# Reading a SUMO-binding interface, one variant at a time

The most distinctive residue of this site is a lysine on an exposed strand of the target. Its long side chain offers both a positive charge and a greasy stem, so acidic and hydrophobic binder residues can both use it. The target is small ubiquitin-related modifier (SUMO) from Lophotrochozoa, and the sequence shown may be one domain of it. The binder is a 74-residue minibinder.

Every effect reported here rests on how a structure prediction model scored the interface; the structures and outcomes were computed, not measured.

Target sequence: MSEEHKKDEKKDSEHINLKVSGQDGSVVLFKIKRHTPLRKLMQAYIDRTGAKKEQLRFRFDGSVINEDDTPAGLDMEDGDAIDAFQAQTGGGSN

Starting binder sequence: MSEVEKARELYKTDPEFRAEADEVYRLYLENPGEIMIIDDSDSPFAIFYNNYKGGDAELFAEFAEEIKAEEAAQ

Predicted structure:
Amino acid sequence: MSEEHKKDEKKDSEHINLKVSGQDGSVVLFKIKRHTPLRKLMQAYIDRTGAKKEQLRFRFDGSVINEDDTPAGLDMEDGDAIDAFQAQTGGGSN
Amino acid sequence: MSEVEKARELYKTDPEFRAEADEVYRLYLENPGEIMIIDDSDSPFAIFYNNYKGGDAELFAEFAEEIKAEEAAQ
């Protein structure tokens, strides 16, 4: 079964809404186009919340999001959720 | 003409601007909190929203309510 039957019904340039949940319980809603690199969402989240870029990771559907991933590439849909969490720091001792 | 006055005119006269603005307003009513638009295009609404008070959804909602109230009074 091919996915090609559906792509003519949606424009690639349309925004979808993604929710980013932080460890502090905050939620930020992002409107983003399906082909925009998610690094822009990550940077905007970091800038707005004051988190440290090197300490923060983002996860979708159980996998960490890479900066060059796009909503289309990860097959995200409107209303999907992204988890923002603090990556382990240091050498792993204690 | 100020950026706010330009946006007010577009909200009333530009269907694309209006549709984008109304969508963000609805999202804010359903999910009060921060709403950020990630848009590199020349969309007049995205440019206005991101520059107006730094993309503050509450302040944008107040702006939209003012315009809707003016229209209802007409």
């Amino acid at each position: 079964m091919s996915e090609e039957h559906k792509k003519d019904e949606k424009k690639d340039s349309e925004h979808i809404n993604l929710k980013v949940s932080g460890q502090d319980g905050s939620v930020v809603l992002f409107k983003i186009k399906r082909h925009t690199p998610l690094r822009k969402l990550m940077q905007a989240y970091i800038d707005r919340t004051g988190a440290k870029k090197e300490q923060l990771r983002f996860r979708f559907d159980g996998s960490v999001i890479n900066e060059d991933d796009t909503p289309a590439g990860l097959d995200m849909e409107d209303g999907d959720a992204i988890d923002a969490f603090q990556a382990q720091t240091g050498g792993g001792s204690n | 003409m100020s950026e706010v006055e330009k946006a007010r005119e577009l909200y009333k006269t530009d269907p694309e601007f209006r549709a984008e603005a109304d969508e963000v307003y609805r999202l804010y009513l359903e999910n009060p909190g921060e709403i950020m638009i990630i848009d590199d295009s020349d969309s007049p609404f995205a440019i206005f929203y991101n520059n107006y008070k730094g993309g503050d959804a509450e302040l944008f909602a107040e702006f939209a309510e003012e315009i809707k109230a003016e229209e209802a009074a007409q």

The lysine is target Lys31. In the starting model, binder strand 1 (Ile35 to Ile38) ran beside the target strand holding Val28, Leu29, Phe30, Lys31 and Ile32, and the two were joined by backbone hydrogen bonds. Binder Ile38 lay in a greasy patch formed by target Phe30, Ile32, Leu41 and the stem of Lys40. Binder Met36 reached Val28, Phe30, Ala44 and Arg48. Helix 2 of the binder added Glu23, Val24 and Leu27 around Lys31, while Glu34, in a loop, paired with Arg48.

## N31E/E34F/I38Y

With N31E/E34F/I38Y introduced into the binder, binding to the target was predicted to weaken. The binder settled in a different pose. Ile38 had filled the greasy patch, but Tyr38 lay against target His15 instead. Phe34 rested on Leu29 and Lys31, without Glu34's salt bridge to Arg48, and Glu31 only grazed Leu29. Tyrosine's larger, partly polar side chain probably suited the patch less well than isoleucine. The parent sequence was kept.

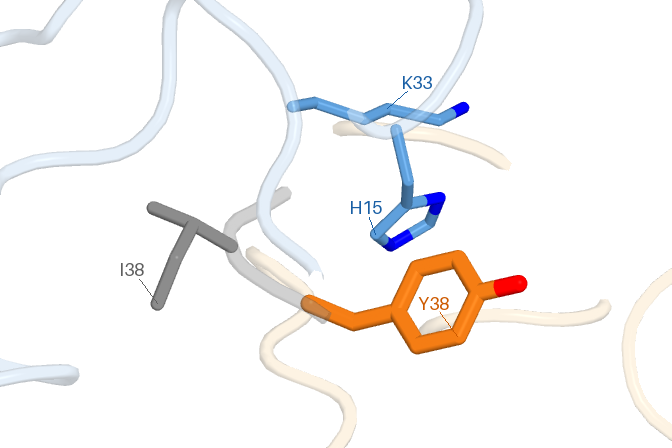
I38Y, with the old binder laid onto the new pose: old side chain gray, new one orange, and target residues His15 and Lys33 blue. Each close-up shows one of several predicted models, with close polar atoms joined by dashes; the description keeps to bonds found in a majority of the models.

## L27Y/I37E

The L27Y/I37E variant, set against the parent sequence, was predicted to be a far weaker binder of the target. Leu27 on helix 2 had rested on target Leu29 and Lys31, and Ile37 on strand 1 had also covered Lys31. The model could not place the variant confidently, so its new contacts cannot be read. Glu37 near a lysine looks reasonable on charge alone, so the contacts do not explain the result. The parent sequence stayed in place.

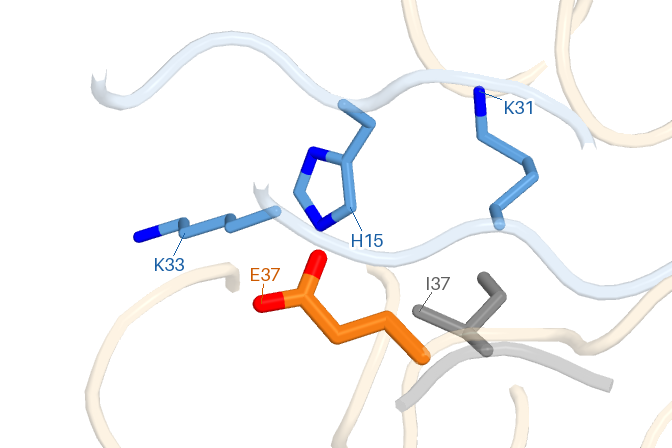
I37E, with the variant laid onto the earlier design's pose, beside target His15, Lys31 and Lys33.

## I35Y/I37D/I38W

Were the binder to take on I35Y/I37D/I38W, the predicted result would be a large loss of binding. In the parent sequence, these three strand residues touched target Leu29 (Ile35), Lys31 (Ile37) and the greasy patch (Ile38). No reliable pose emerged for the variant. Tryptophan may have been too bulky for the space Ile38 had filled, but three substitutions came together and the blame cannot be divided. None was carried forward.

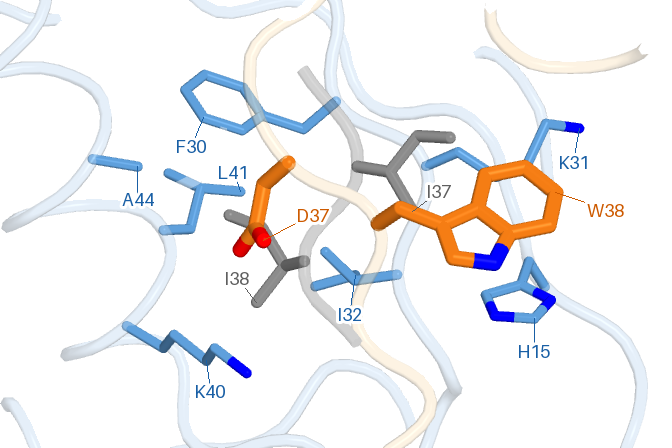
I38W and I37D near target His15, Phe30, Lys31, Ile32, Lys40, Leu41 and Ala44.

## V24Y/N31Y

Here V24Y/N31Y sharply lowered predicted binding. Val24 had rested on target Lys31 from helix 2; Tyr24 made only light contact with His15 and Lys31. In the loop, Asn31 had grazed Lys19, whereas Tyr31 lay against Leu29. Glu34 meanwhile lost its packing against Val28 and Arg48. The new tyrosine contact apparently did not make up for these losses, though neither substitution can be singled out. The parent sequence was unchanged.

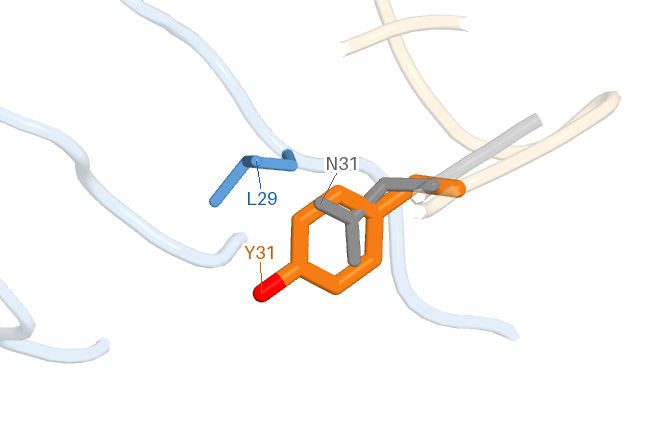
N31Y, with the old binder laid onto the new pose, beside target Leu29.

## E23L/M36I

Predicted affinity for the target after E23L/M36I: greatly reduced. Glu23 on helix 2 had formed a salt bridge with target Lys31, which an uncharged leucine cannot do. Losing that charge pairing is a plausible part of the cause. Met36 had touched Val28, Phe30, Ala44 and Arg48 from strand 1, but with no dependable pose for the variant, what Ile36 did is unknown. Both substitutions were dropped.

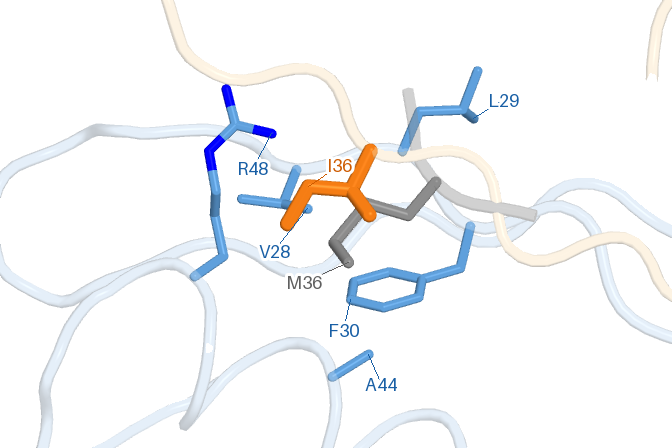
M36I near target Val28, Leu29, Phe30, Ala44 and Arg48.

## L27S/I35T

With L27S/I35T introduced into the binder, binding to the target was predicted to weaken greatly. Leu27 and Ile35 had both rested on target Leu29, one from helix 2 and the other from strand 1. Serine and threonine are smaller or more polar, so they probably covered that leucine less well. The model gave no trustworthy pose to confirm this, and the parent sequence carried on.

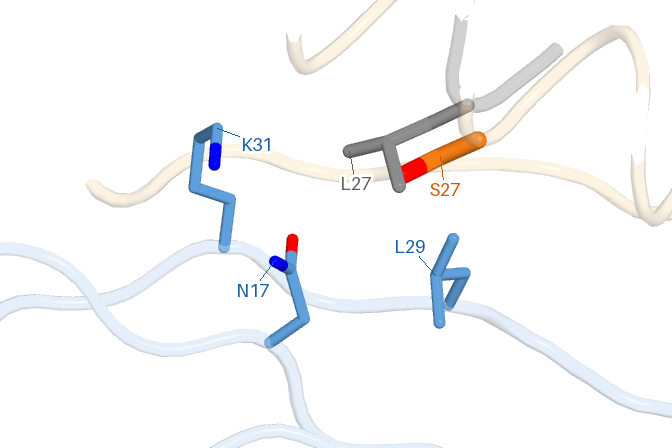
L27S near target Asn17, Leu29 and Lys31.

## M36V/I38L

The M36V/I38L variant, set against the parent sequence, was predicted to be a stronger binder of the target. Val36 kept the strand's backbone hydrogen bonds to Leu29 and Lys31 and still touched Phe30 and Arg48, though it gave up Val28 and Ala44. Leu38 kept all of Ile38's packing and added a backbone hydrogen bond to His15. Next door, Asp39 gained contacts with His15, Lys33 and Thr36, while Asp40 lost its salt bridge with Lys40. Leucine may simply have suited the greasy patch well, but the two substitutions were not separated. Both were carried forward into a new parent sequence.

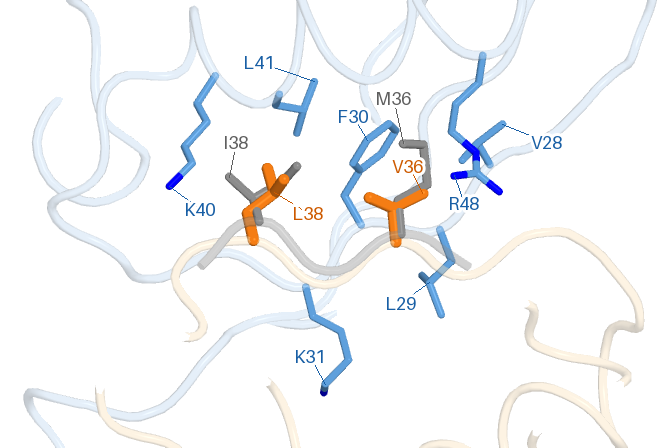
I38L and M36V near target Val28, Leu29, Phe30, Lys31, Lys40, Leu41 and Arg48.

## D39L/D42E

Were the binder to take on D39L/D42E, the predicted result would be a large loss of binding. Asp39 had formed a salt bridge with target Lys40 and hydrogen bonds to His15, Lys33 and Thr36; Asp42 had paired with Lys33. In the shifted pose, Leu39 occupied the greasy patch that had belonged to Leu38, and Glu42 had no lasting contact. A hydrophobic residue at 39 probably competed for that patch at the expense of the polar contacts. The parent sequence kept both aspartates.

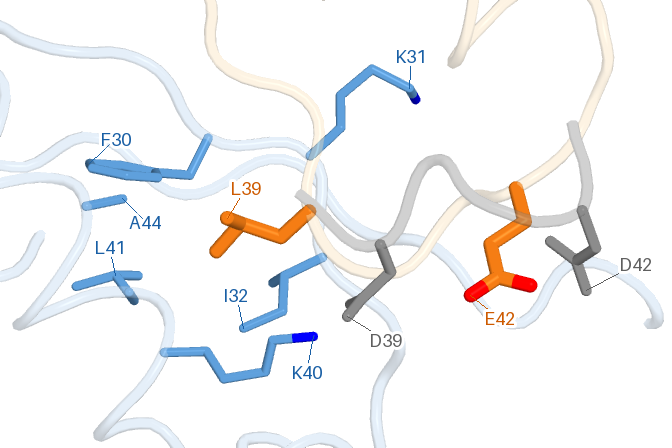
D39L and D42E, with the old binder laid onto the new pose, near target Phe30, Lys31, Ile32, Lys40, Leu41 and Ala44.

## E34M/I47R

Here E34M/I47R sharply lowered predicted binding. Glu34 had touched target Val28 and formed a salt bridge with Arg48. Met34 instead lay against Leu29, Phe30 and Lys31 in a shifted pose, and Glu23 lost its contacts with Asn17 and Lys31. Residue 47, on helix 3, had no steady target contact before or after. The lost charge pairings fit the outcome, but what caused the shift is unclear. The parent sequence remained.

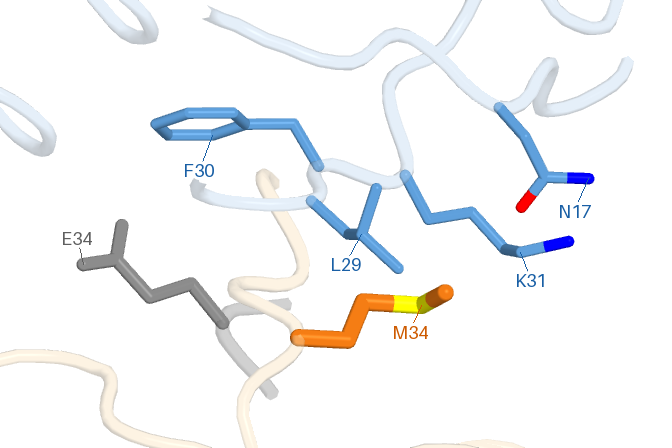
E34M, with the old binder laid onto the new pose, near target Asn17, Leu29, Phe30 and Lys31.

## E16M/E23D

Predicted affinity for the target after E16M/E23D: about unchanged. Glu23 had formed a hydrogen bond to target Asn17 and a salt bridge with Lys31. Asp23 kept only the salt bridge. Aspartate carries the same charge on a shorter side chain, which probably explains why the pairing survived. Residue 16 did not touch the target in either version. Neither substitution was adopted.

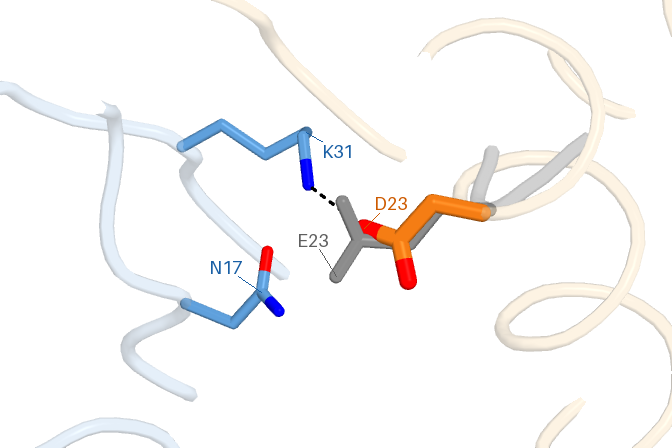
E23D near target Asn17 and Lys31.

## E16D/E34D

With E16D/E34D introduced into the binder, binding to the target was predicted to stay about the same. Asp34 preserved every contact of Glu34: packing against target Val28, the backbone hydrogen bond with Leu29 and the salt bridge with Arg48. Keeping the negative charge likely kept the interface as it was. Asp16, like Glu16, lay away from the target. The parent sequence was retained.

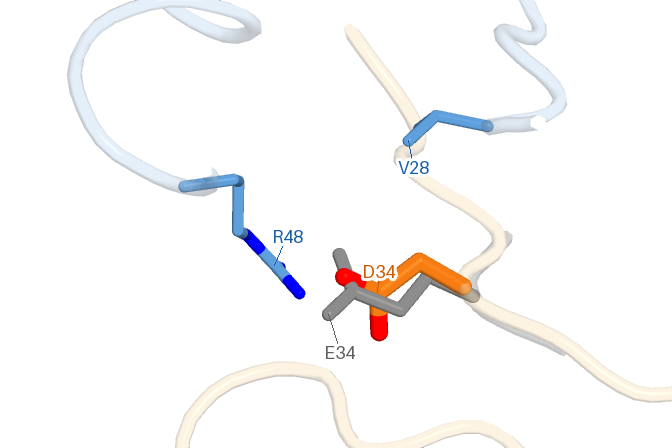
E34D near target Val28 and Arg48.

## E23A/E34A/G55Q

The E23A/E34A/G55Q variant, set against the parent sequence, was predicted to be a far weaker binder of the target. Alanine at 23 and 34 removed the charges that had paired with target Lys31 and Arg48. Gly55, in a loop, had only brushed Arg48. Losing two salt bridges at once is a likely contributor, but the model found no firm pose, and the share due to Gln55 is unknown. All three substitutions were set aside.

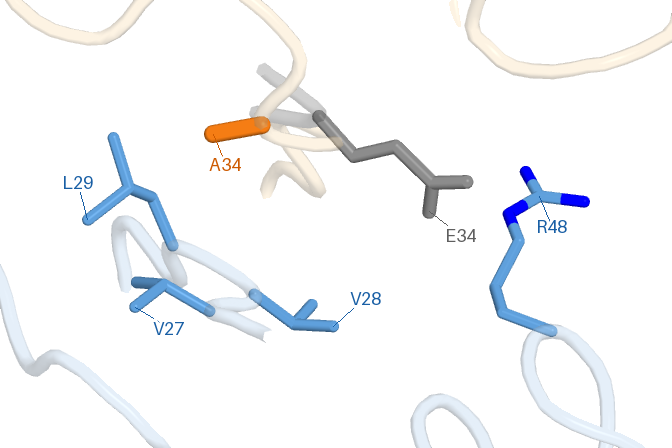
E34A near target Val27, Val28, Leu29 and Arg48.

## E34Q/L38K

Were the binder to take on E34Q/L38K, the predicted result would be a large loss of binding. Leu38 had sat in the greasy patch of target Phe30, Ile32, Leu41 and the stem of Lys40. Lysine would bring a positive charge into that patch, close to another lysine, which is probably unfavorable. Gln34 also lacked the charge that had paired with Arg48. The pose was too uncertain to show more, and Leu38 and Glu34 stayed.

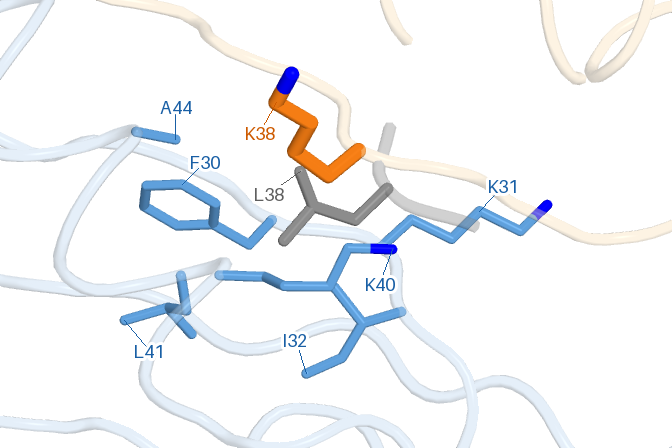
L38K near target Phe30, Lys31, Ile32, Lys40, Leu41 and Ala44.

## G33I/E34M

Here G33I/E34M raised predicted binding. Gly33 had made no steady contact, whereas Ile33 lay against target Val27. Met34 gave up the salt bridge with Arg48 but packed against that residue and Val28, and kept the backbone hydrogen bond with Leu29. The added hydrophobic contact probably offset the lost charge pairing. E34M had appeared earlier beside I47R with the opposite result, so its effect depended on context. Both substitutions joined the parent sequence.

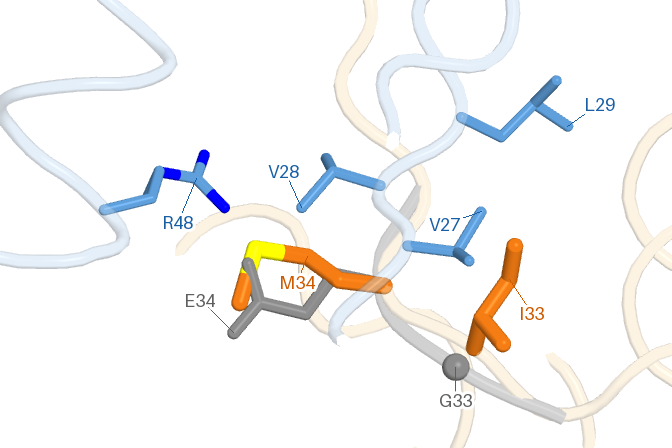
E34M and G33I near target Val27, Val28, Leu29 and Arg48.

## L27E/K53M

Predicted affinity for the target after L27E/K53M: greatly reduced. Glu27 still rested on target Leu29, as Leu27 had, but formed no salt bridge with Lys31. Elsewhere, Glu23 lost its hydrogen bond to Asn17, Asp39 its backbone hydrogen bond to His15, and Asp42 its salt bridge with Lys33. Those losses fit the outcome, though the contacts do not show what triggered them. Residue 53 never touched the target. The parent sequence kept Leu27 and Lys53.

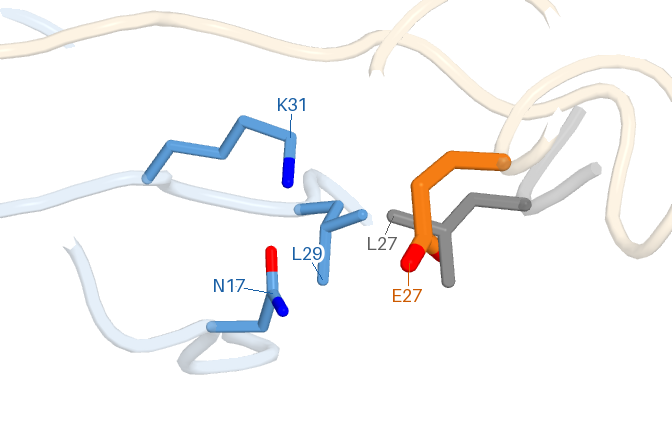
L27E, from the variant with K53M, near target Asn17, Leu29 and Lys31.

## L27E/L59K/I67V

With L27E/L59K/I67V introduced into the binder, binding to the target was predicted to improve. This time Glu27 kept its contact with target Leu29 and added a salt bridge with Lys31 and a hydrogen bond to Asn17, replacing the one from Glu23. The opposite charges of Glu27 and Lys31 plausibly helped. Lys59 and Val67, on helix 4, did not touch the target, so the contacts do not reveal their part. All three substitutions were carried forward.

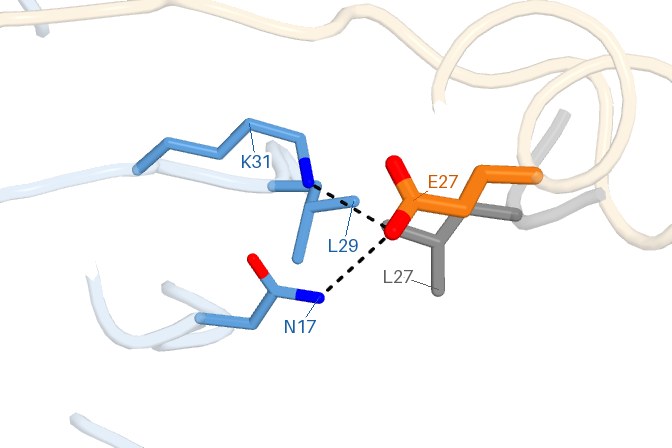
L27E, from the variant with L59K and I67V, near target Asn17, Leu29 and Lys31.

## L38V/G54K

The L38V/G54K variant, set against the parent sequence, was predicted to be a far weaker binder of the target. Val38 still touched target Ile32, Lys40 and Leu41 but lost Phe30 and the backbone hydrogen bond to His15. Lys54 lost Gly54's backbone hydrogen bond to Arg48, and Glu27 no longer rested on Leu29. Valine's smaller side chain probably filled the patch less fully, though G54K may have done equal harm. The parent sequence stood.

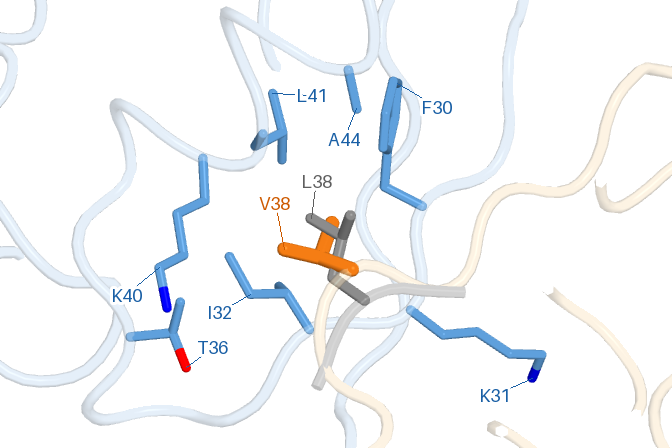
L38V near target Phe30, Lys31, Ile32, Thr36, Lys40, Leu41 and Ala44.

## The best design

The best design was therefore the parent sequence carrying L27E, G33I, E34M, M36V, I38L, L59K and I67V. It was predicted to bind far better than the starting design.

Final binder sequence: MSEVEKARELYKTDPEFRAEADEVYREYLENPIMIVILDDSDSPFAIFYNNYKGGDAEKFAEFAEEVKAEEAAQ

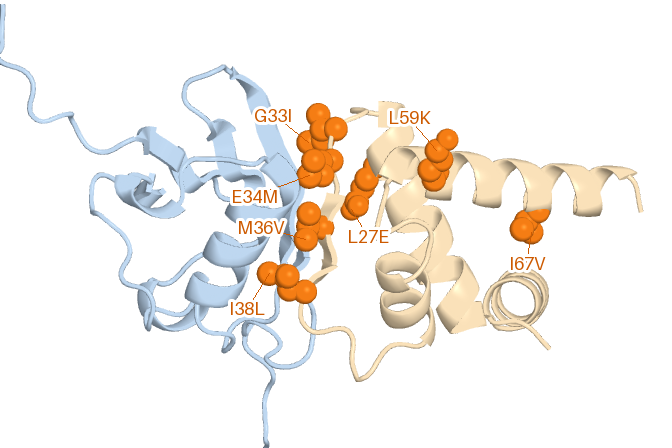
The whole final complex, with the target pale blue, the binder pale orange, and side chains that differ from the start as orange spheres.

## What this target wants from a binder

The predictions favor a strand laid along the target's own strand, with a hydrophobic side chain at binder position 38 filling the patch around Phe30, Ile32, Lys40 and Leu41. Leucine was in the best design; tyrosine, tryptophan, lysine and valine all appeared in weaker variants, always with companions. Valine at 36 served well beside Leu38.

Around Lys31, they favor acidic residues on helix 2. At 23, aspartate was about as good as glutamate, while leucine and alanine came with large losses. Glutamate at 27 helped only in some company. Asp39 and Asp42 suit the lysines and polar groups nearby, and replacing them together was costly.

Near Arg48, position 34 tolerated either an acid or, beside Ile33, a methionine. Gly54 is best left alone, with the caution that its one replacement was tested alongside L38V. The broader advice is to avoid positive charge in the greasy patch, and to judge each substitution with its companions, since L27E and E34M each appeared in both a stronger and a weaker variant.